The target is an F5/8 type C domain-containing protein.

Target sequence: MVRTYEPIYDVNYRIVGWMLIPMELDISDGNPSEPIEVEGLRFHTWEVFTNASTSNVTVVMQISQDGSNWTDVASWTGTGNSGIQPQVDRKIRYVRFNPTSMGDATSVKVKYSAQT

Starting minibinder sequence: DITELFEGKEFDDFDGNHYEIKRVEYSRNEKGDRIVFAELTVNGRDYSATVTVSDDTTEIEVEGSISYVLYVVIAVYRIALFILRNL

Modelled complex:
Amino acid sequence: MVRTYEPIYDVNYRIVGWMLIPMELDISDGNPSEPIEVEGLRFHTWEVFTNASTSNVTVVMQISQDGSNWTDVASWTGTGNSGIQPQVDRKIRYVRFNPTSMGDATSVKVKYSAQT
Amino acid sequence: DITELFEGKEFDDFDGNHYEIKRVEYSRNEKGDRIVFAELTVNGRDYSATVTVSDDTTEIEVEGSISYVLYVVIAVYRIALFILRNL
């Protein structure tokens, strides 16, 4: 898994943070995405893209401190595209996206980004 | 060569992370972006990282272990900045 970062600058050209450039996570097989280490990132956004039309997809944003024990912190249920789903003010170590229901989708993808 | 100053160096940060710099290379791509590549360990885990500096962006791409990635990003950025300022 390739992870690409950019610096965030203030008006005086000082680095005040780091942003994870948006990643596409393919969960079309119905399994949770591979864990992403996001320690130090507090502001998270995610967006679901599905080809479901008649039966809902459910995608759960899950977090973990150890990569093995997962807690649900947000979810989206629907067809088509979710729109941007923010999850802010969370200091977490690992994140994953779990498609707990695939509906009639054959394609489920998550665009995920975060920053300090 | 300035990249050789880092090869084989080990250090700790204030958070207690241990770094070993294994290899550092400088190059340019076809667009003329300045590229610094590094192989390193952080706390015994292996990473490779590429810093790409264009006219208007800086990007740090990391491959390797899933842990400590932001520490890798910051360390490699600082190494790249030093190299690019002293070419």

All structures and binding outcomes here are computed predictions, not measurements.

## Round 1

I60M+E63Y+V73F is expected to reduce affinity relative to the starting design, which remains the reference, the best design so far.

In the reference, binder I60 sits on strand 5, forms a backbone-to-backbone hydrogen bond with target Y5 and rests against target W18. Binder E63, on the same strand, touches target V2, while V73 on helix 2 meets target Y5 and W18. The variant cannot be placed reliably on the target. All three new side chains are longer or bulkier, so crowding is one possible cause.

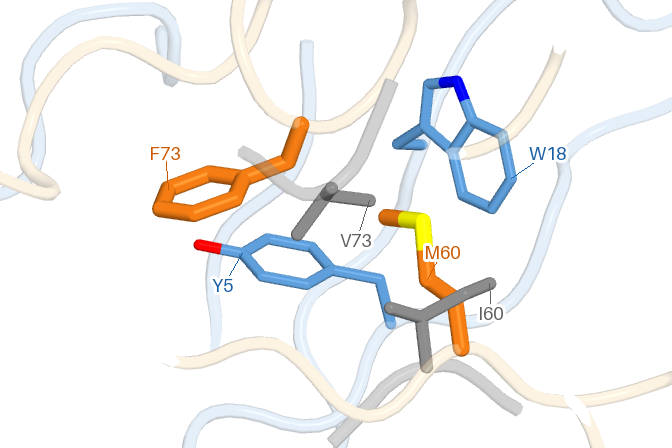
I60M and V73F near target Y5 and W18, with old side chains in gray, new ones in orange and target residues in blue. The close-ups each come from a single predicted structure, whose polar contacts are dashed; the text goes by what most predictions agree on, which may be fewer bonds.

## Round 2

With E59K+Y77H, predicted affinity increases, and both substitutions enter the reference.

On strand 5, binder E59 touches target T4 and I21 but puts a negative charge close to target E6. K59 lies against T4 and E6, presumably relieving that repulsion. On helix 2, binder H77 keeps the tyrosine's contact with target W18 and gives up target I15. The charge reversal is an appealing explanation, although neither substitution is tested alone.

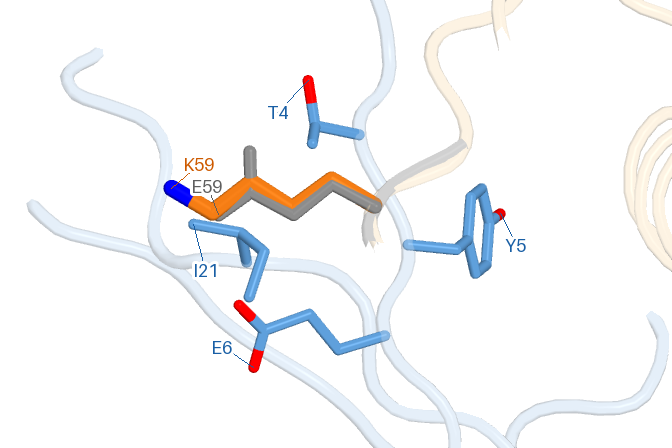
E59K beside target T4, Y5, E6 and I21.

## Round 3

L70I+I74V gives a predicted loss of affinity, so the reference stays.

Both binder positions are on helix 2: L70 contacts target Y5, W18 and G40, and I74 also leans on W18. The variant has no dependable bound structure. These substitutions look conservative, but isoleucine branches closer to the backbone than leucine, and valine is a carbon shorter than isoleucine. Shape may therefore matter here as well as hydrophobicity.

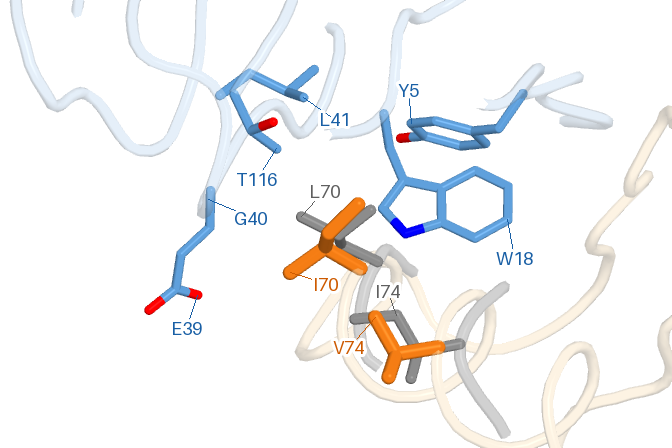
L70I and I74V with target residues including Y5, W18 and G40.

## Round 4

Predicted affinity decreases with V69H+L70K, and the pair is dropped.

Binder V69 lies against target R3 and Y5, next to the aromatic surface covered by binder L70. The model cannot settle on a placement for the variant. Putting a polar ring and a charged amine here would plausibly cost them favorable interactions with water while offering little in return.

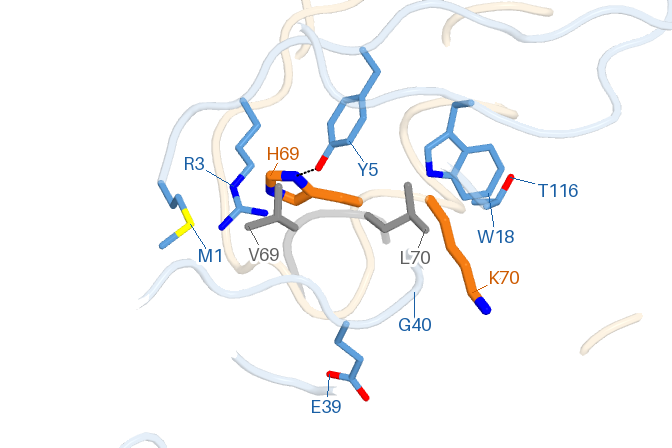
V69H and L70K near target R3, Y5, W18 and G40.

## Round 5

K59L+S65L is expected to reduce affinity sharply and is not kept.

In the reference, binder K59 contacts target T4 and E6, and S65, in the loop after strand 5, makes a backbone hydrogen bond to target R3. The leucines remove a positive charge beside E6 and add bulk to the loop. Either could hurt, but the variant's position is too uncertain to show how.

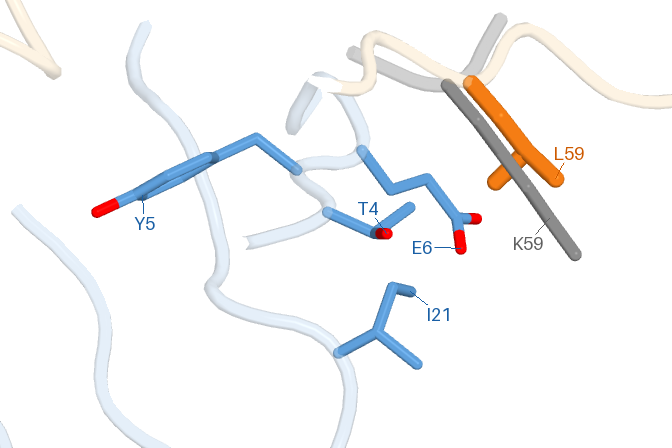
K59L beside target T4, Y5, E6 and I21.

## Round 6

E63F+I74V+H77M brings a large predicted loss, leaving the reference unchanged.

Binder E63 normally touches target V2, while binder I74 and H77 both meet target W18. No reliable complex emerges for the variant. Altering two neighbors of the tryptophan could loosen the fit around it, though the new phenylalanine on the strand may also contribute.

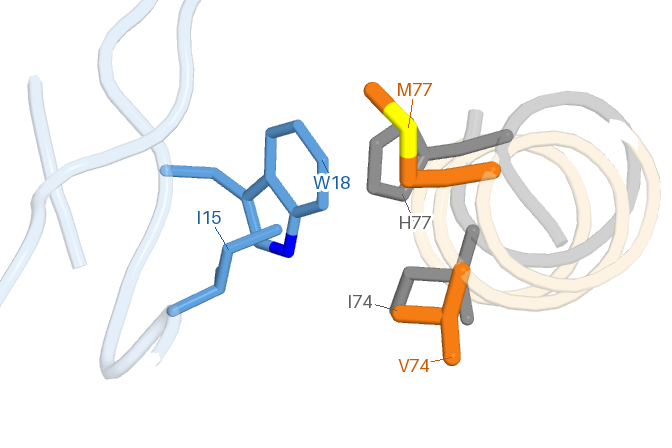
H77M and I74V near target I15 and W18.

## Round 7

For E63A+I74T, predicted affinity decreases, and the reference holds.

Binder A63 only grazes target M1 and V2, where glutamate rested against V2. The smaller, more polar T74 likewise hardly reaches target W18. Binder G64 also loses a backbone hydrogen bond to target R3. New contacts from binder I66 to target E37 and from binder H77 to target I15 apparently fail to compensate.

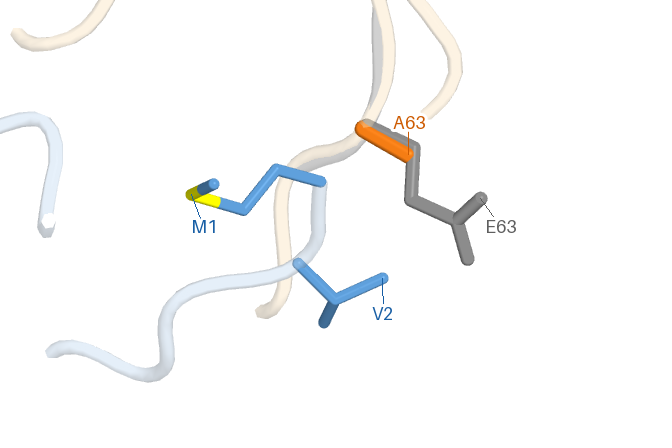
E63A near target M1 and V2, with the old binder laid onto the new pose.

## Round 8

T58V+I60V+S67D produces a large predicted gain, and all three substitutions join E59K+Y77H in the reference.

The strand contacts persist: binder V58 rests on target P7, and V60 keeps both the backbone pairing with target Y5 and the contact with target W18. The visible difference is in the loop. Binder S67 only brushes target E37, R93 and Y94, whereas D67 forms a salt bridge with R93 and a hydrogen bond to Y94.

These bonds plausibly outweigh the aspartate's proximity to the negatively charged E37. Valine may also suit the nonpolar proline ring better than threonine does, so the gain cannot be assigned to one substitution.

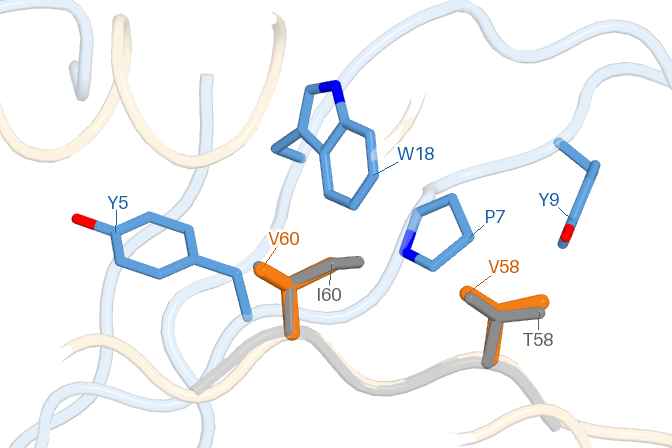
I60V and T58V with target Y5, P7, Y9 and W18.

## Round 9

Predicted affinity decreases steeply with V58F+V73G+H77Y, which is set aside.

Binder F58 still touches target P7, and Y77 reaches target I15 as well as W18. G73, however, loses the valine's hold on target Y5 and W18, and the bond from binder S65 to target R3 disappears. Glycine leaves a gap and tends to destabilize helices, making it a reasonable suspect among the three.

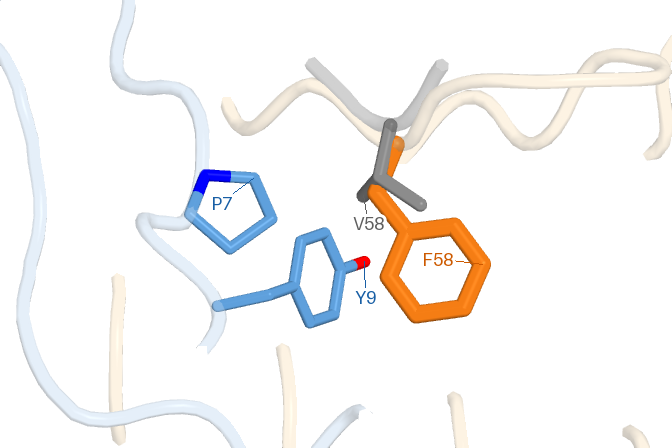
V58F beside target P7 and Y9.

## Round 10

E63G+L70V is expected to reduce affinity greatly, and neither substitution carries forward.

Binder V70 no longer reaches target Y5 or W18 and merely skims target E39, G40 and T116. G63 gives up target V2. The binder loop between them also loosens, with S65 losing its bond to target R3 and I66 leaving target P35 and Y94. Shortening these side chains seems to disturb the interface beyond their immediate neighbors.

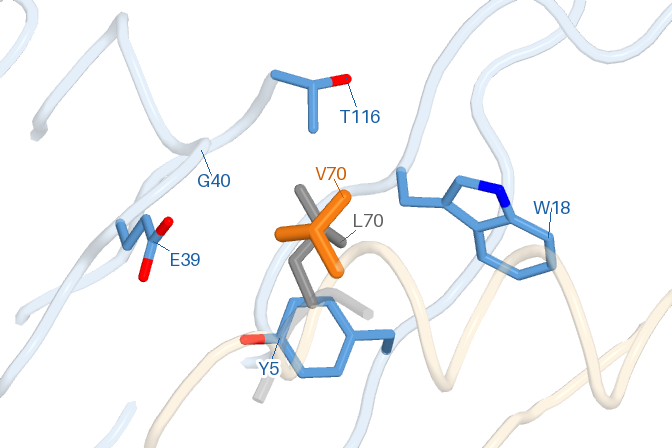
L70V with target Y5, W18, E39, G40 and T116.

## Round 11

V60I+E63D+V69F leaves predicted affinity about the same, so the reference is retained.

Binder I60 makes the same contacts as valine, and D63 still lies against target V2. F69 keeps target R3 but loses Y5. Binder S65 and I66 lose their backbone bonds to R3, and I66 also leaves target P35.

Unless the substitutions offset one another, those loop contacts are dispensable in this setting. The result also hints that I60V is not the main source of the gain in round 8.

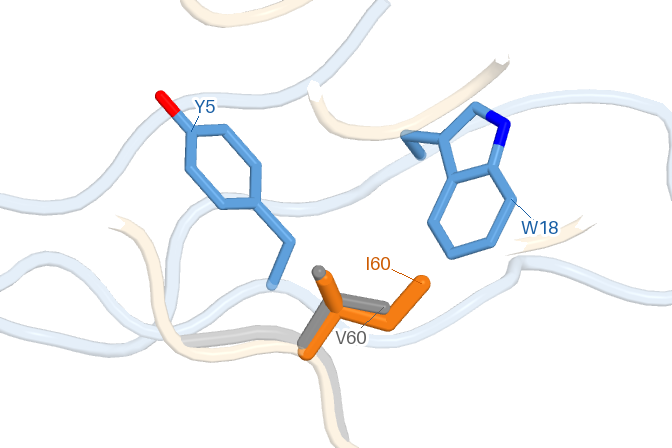
V60I beside target Y5 and W18.

## Round 12

V58F+V60I+E63N leads to a large predicted loss and is discarded.

Binder F58 and I60 keep their positions' usual partners. N63 has only glancing contact with target M1, V2 and R3, and binder I74 comes away from target W18. Since V60I appears tolerated in round 11, suspicion falls on the bulky ring at 58 or the missing acid at 63, but the contacts do not decide between them.

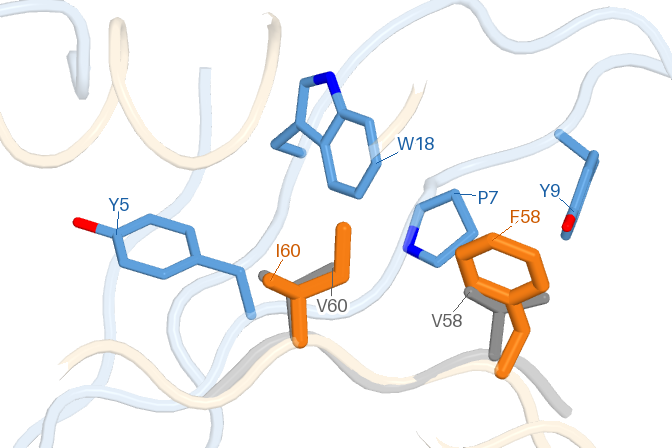
V60I and V58F with target Y5, P7, Y9 and W18.

## Round 13

With V58I+I66A+L70I, predicted affinity decreases markedly, and the reference stands.

Binder I66 nestles against target P35 and Y94 and makes a backbone bond to target R3, whereas alanine just brushes target R3 and E37. Binder I58 keeps target P7, and I70 keeps target Y5 and W18 while trading G40 for T116.

Elsewhere, binder S65 loses its bond to R3 and I74 leaves W18, although binder D67 is no longer close to the like charge of E37. A less well anchored loop and an altered helix fit could both contribute.

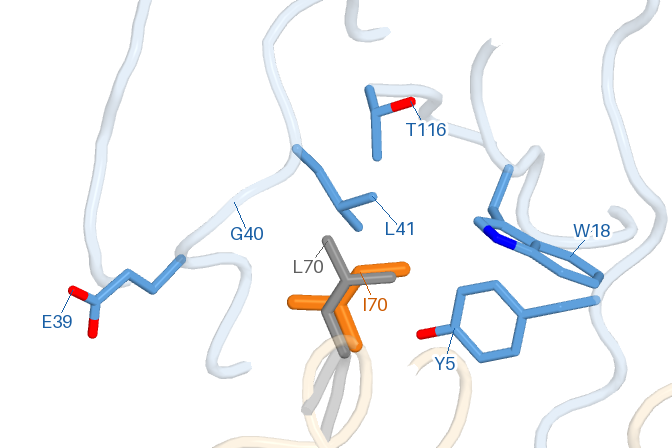
L70I among target residues including Y5, W18, G40 and T116.

## Round 14

G64P+D67P+L70I is expected to reduce affinity substantially and is not adopted.

The binder shifts to a different surface. Its I70 now meets target T45, W46, E47, K111 and Y112. Binder P67 lacks the aspartate's bonds to target R93 and Y94 and only grazes the area around target E47 and F49, while P64 loses even the glycine's faint contact with target R3. Proline restricts backbone geometry and has no amide hydrogen to donate, so two of them may reshape the loop enough to spoil the original fit.

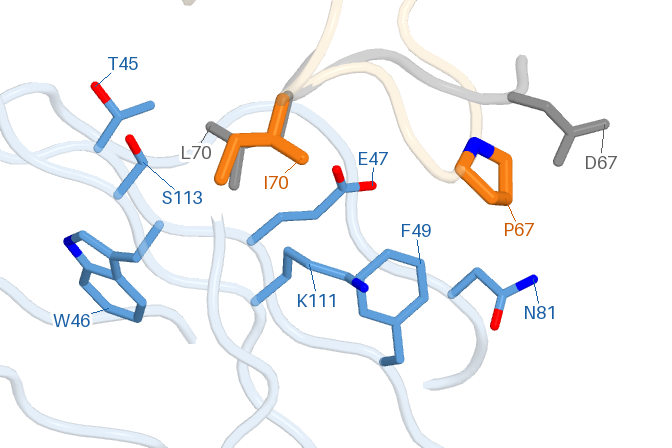
L70I and D67P near target T45, W46, E47 and F49, with the old binder laid onto the new pose.

## Round 15

K59N+V73M+H77Y results in a large predicted loss, so the reference remains.

Binder N59 keeps target T4 but loses E6. M73 still covers target Y5 and W18, and Y77 adds target I15. Meanwhile, binder E61, S65 and I66 lose contacts with target V2, R3 and P35, respectively. This variant removes both substitutions from round 2, consistent with at least one being useful, although the longer methionine could also strain the fit.

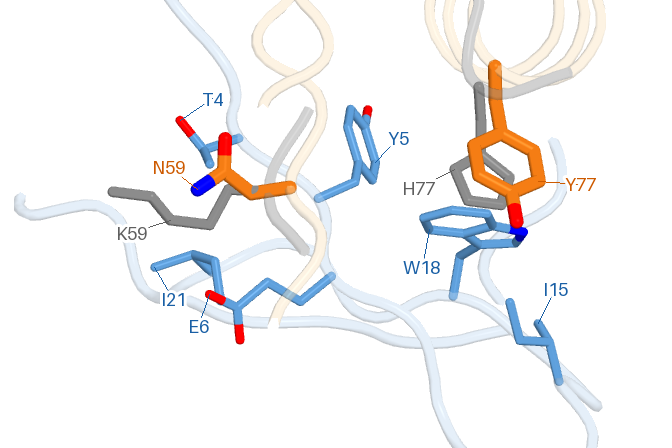
K59N and H77Y with target residues including T4, E6, I15 and W18.

## Round 16

Predicted affinity decreases with V60I+I66D, and the pair is left behind.

Binder I60 again preserves the contacts with target Y5 and W18. D66 loses the isoleucine's packing against target P35 and Y94 and its backbone bond to target R3, retaining only faint contact with R3 and E37. Given round 11, I66D is the likelier cause, as it replaces a hydrophobic side chain with an acid near the acidic target E37.

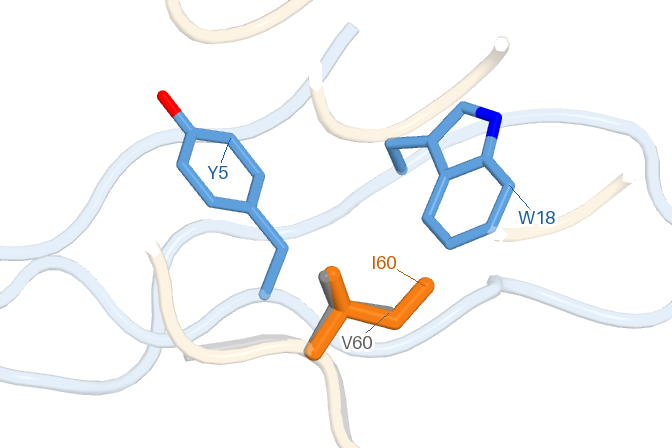
V60I next to target Y5 and W18.

## Round 17

K59N+L70Q is expected to reduce affinity severely, and the reference is unchanged.

The variant has no trustworthy placement, so only the old contacts offer clues. Asparagine removes the charge that binder K59 holds beside target E6. Glutamine puts a polar amide where binder L70 covers target Y5 and W18. Both are plausible costs.

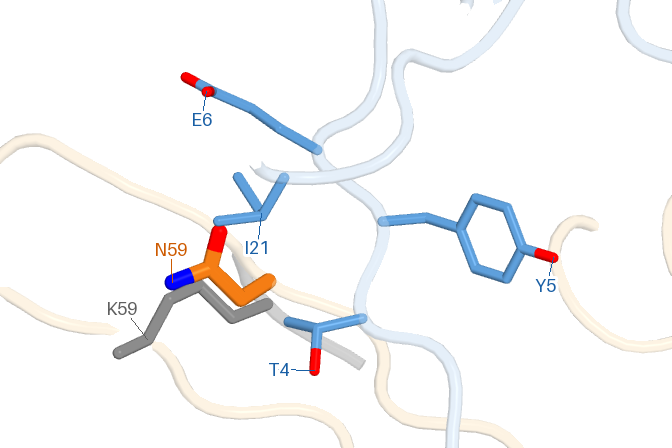
K59N near target T4, Y5, E6 and I21.

## Round 18

V62T+E63Y+D67K gives a large predicted loss and is not carried forward.

Binder T62 keeps the backbone pairing with target R3 and adds another hydrogen bond to that residue's backbone. Y63 still touches target V2. Binder K67 contacts target E37 and makes a backbone bond to it, but gives up the aspartate's bonds to target R93 and Y94 and brings a positive charge near R93.

Binder E61, S65 and I66 also lose contacts with target V2, R3 and Y94, respectively. Together with round 8, this suggests that matching the charge of R93 matters more at position 67 than matching that of E37.

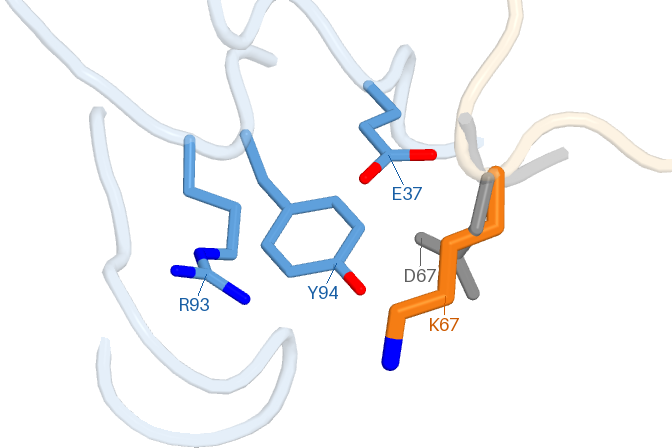
D67K with target E37, R93 and Y94.

## The final design

The best design is the reference from round 8. It carries T58V+K59+V60+D67+H77 as its changed positions, that is, T58V+E59K+I60V+S67D+Y77H, and has a large predicted gain in affinity over the start.

Final sequence: DITELFEGKEFDDFDGNHYEIKRVEYSRNEKGDRIVFAELTVNGRDYSATVTVSDDTVKVEVEGSIDYVLYVVIAVHRIALFILRNL

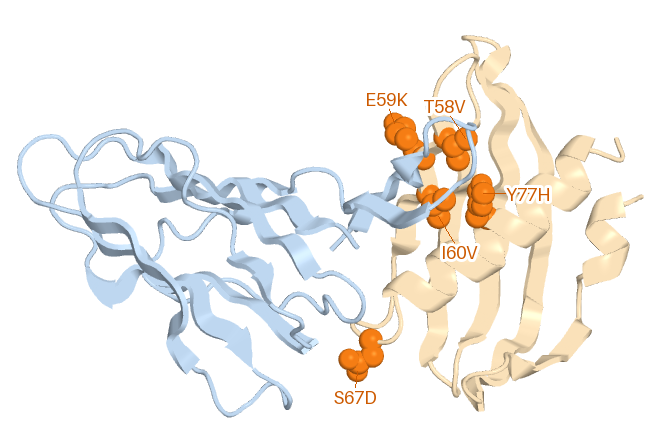
The whole final complex, with the target in pale blue, the binder in pale orange and side chains that differ from the start as orange spheres.

## What the predictions favor

Every round changes several residues, so preferences at single positions are inferences. Along binder strand 5, the predictions favor backbone pairing from positions 60 and 62 to target Y5 and R3, with valine or isoleucine at 60. They also favor a compact valine at 58 against target P7, lysine at 59 beside target E6, and glutamate or aspartate at 63 against target V2.

In the binder loop, they favor a hydrophobic isoleucine at 66 near target Y94, and aspartate at 67 to bond with target R93 and Y94. On helix 2, binder V69, L70, V73 and I74 form a nonpolar face over target Y5 and W18, with H77 alongside. Every variant that replaces L70 shows a predicted loss, even with isoleucine or valine.

The predictions argue against shrinking that nonpolar face or making it polar, and against phenylalanine at 58, an acid at 59 or 66, a positive charge at 67, and prolines in the loop.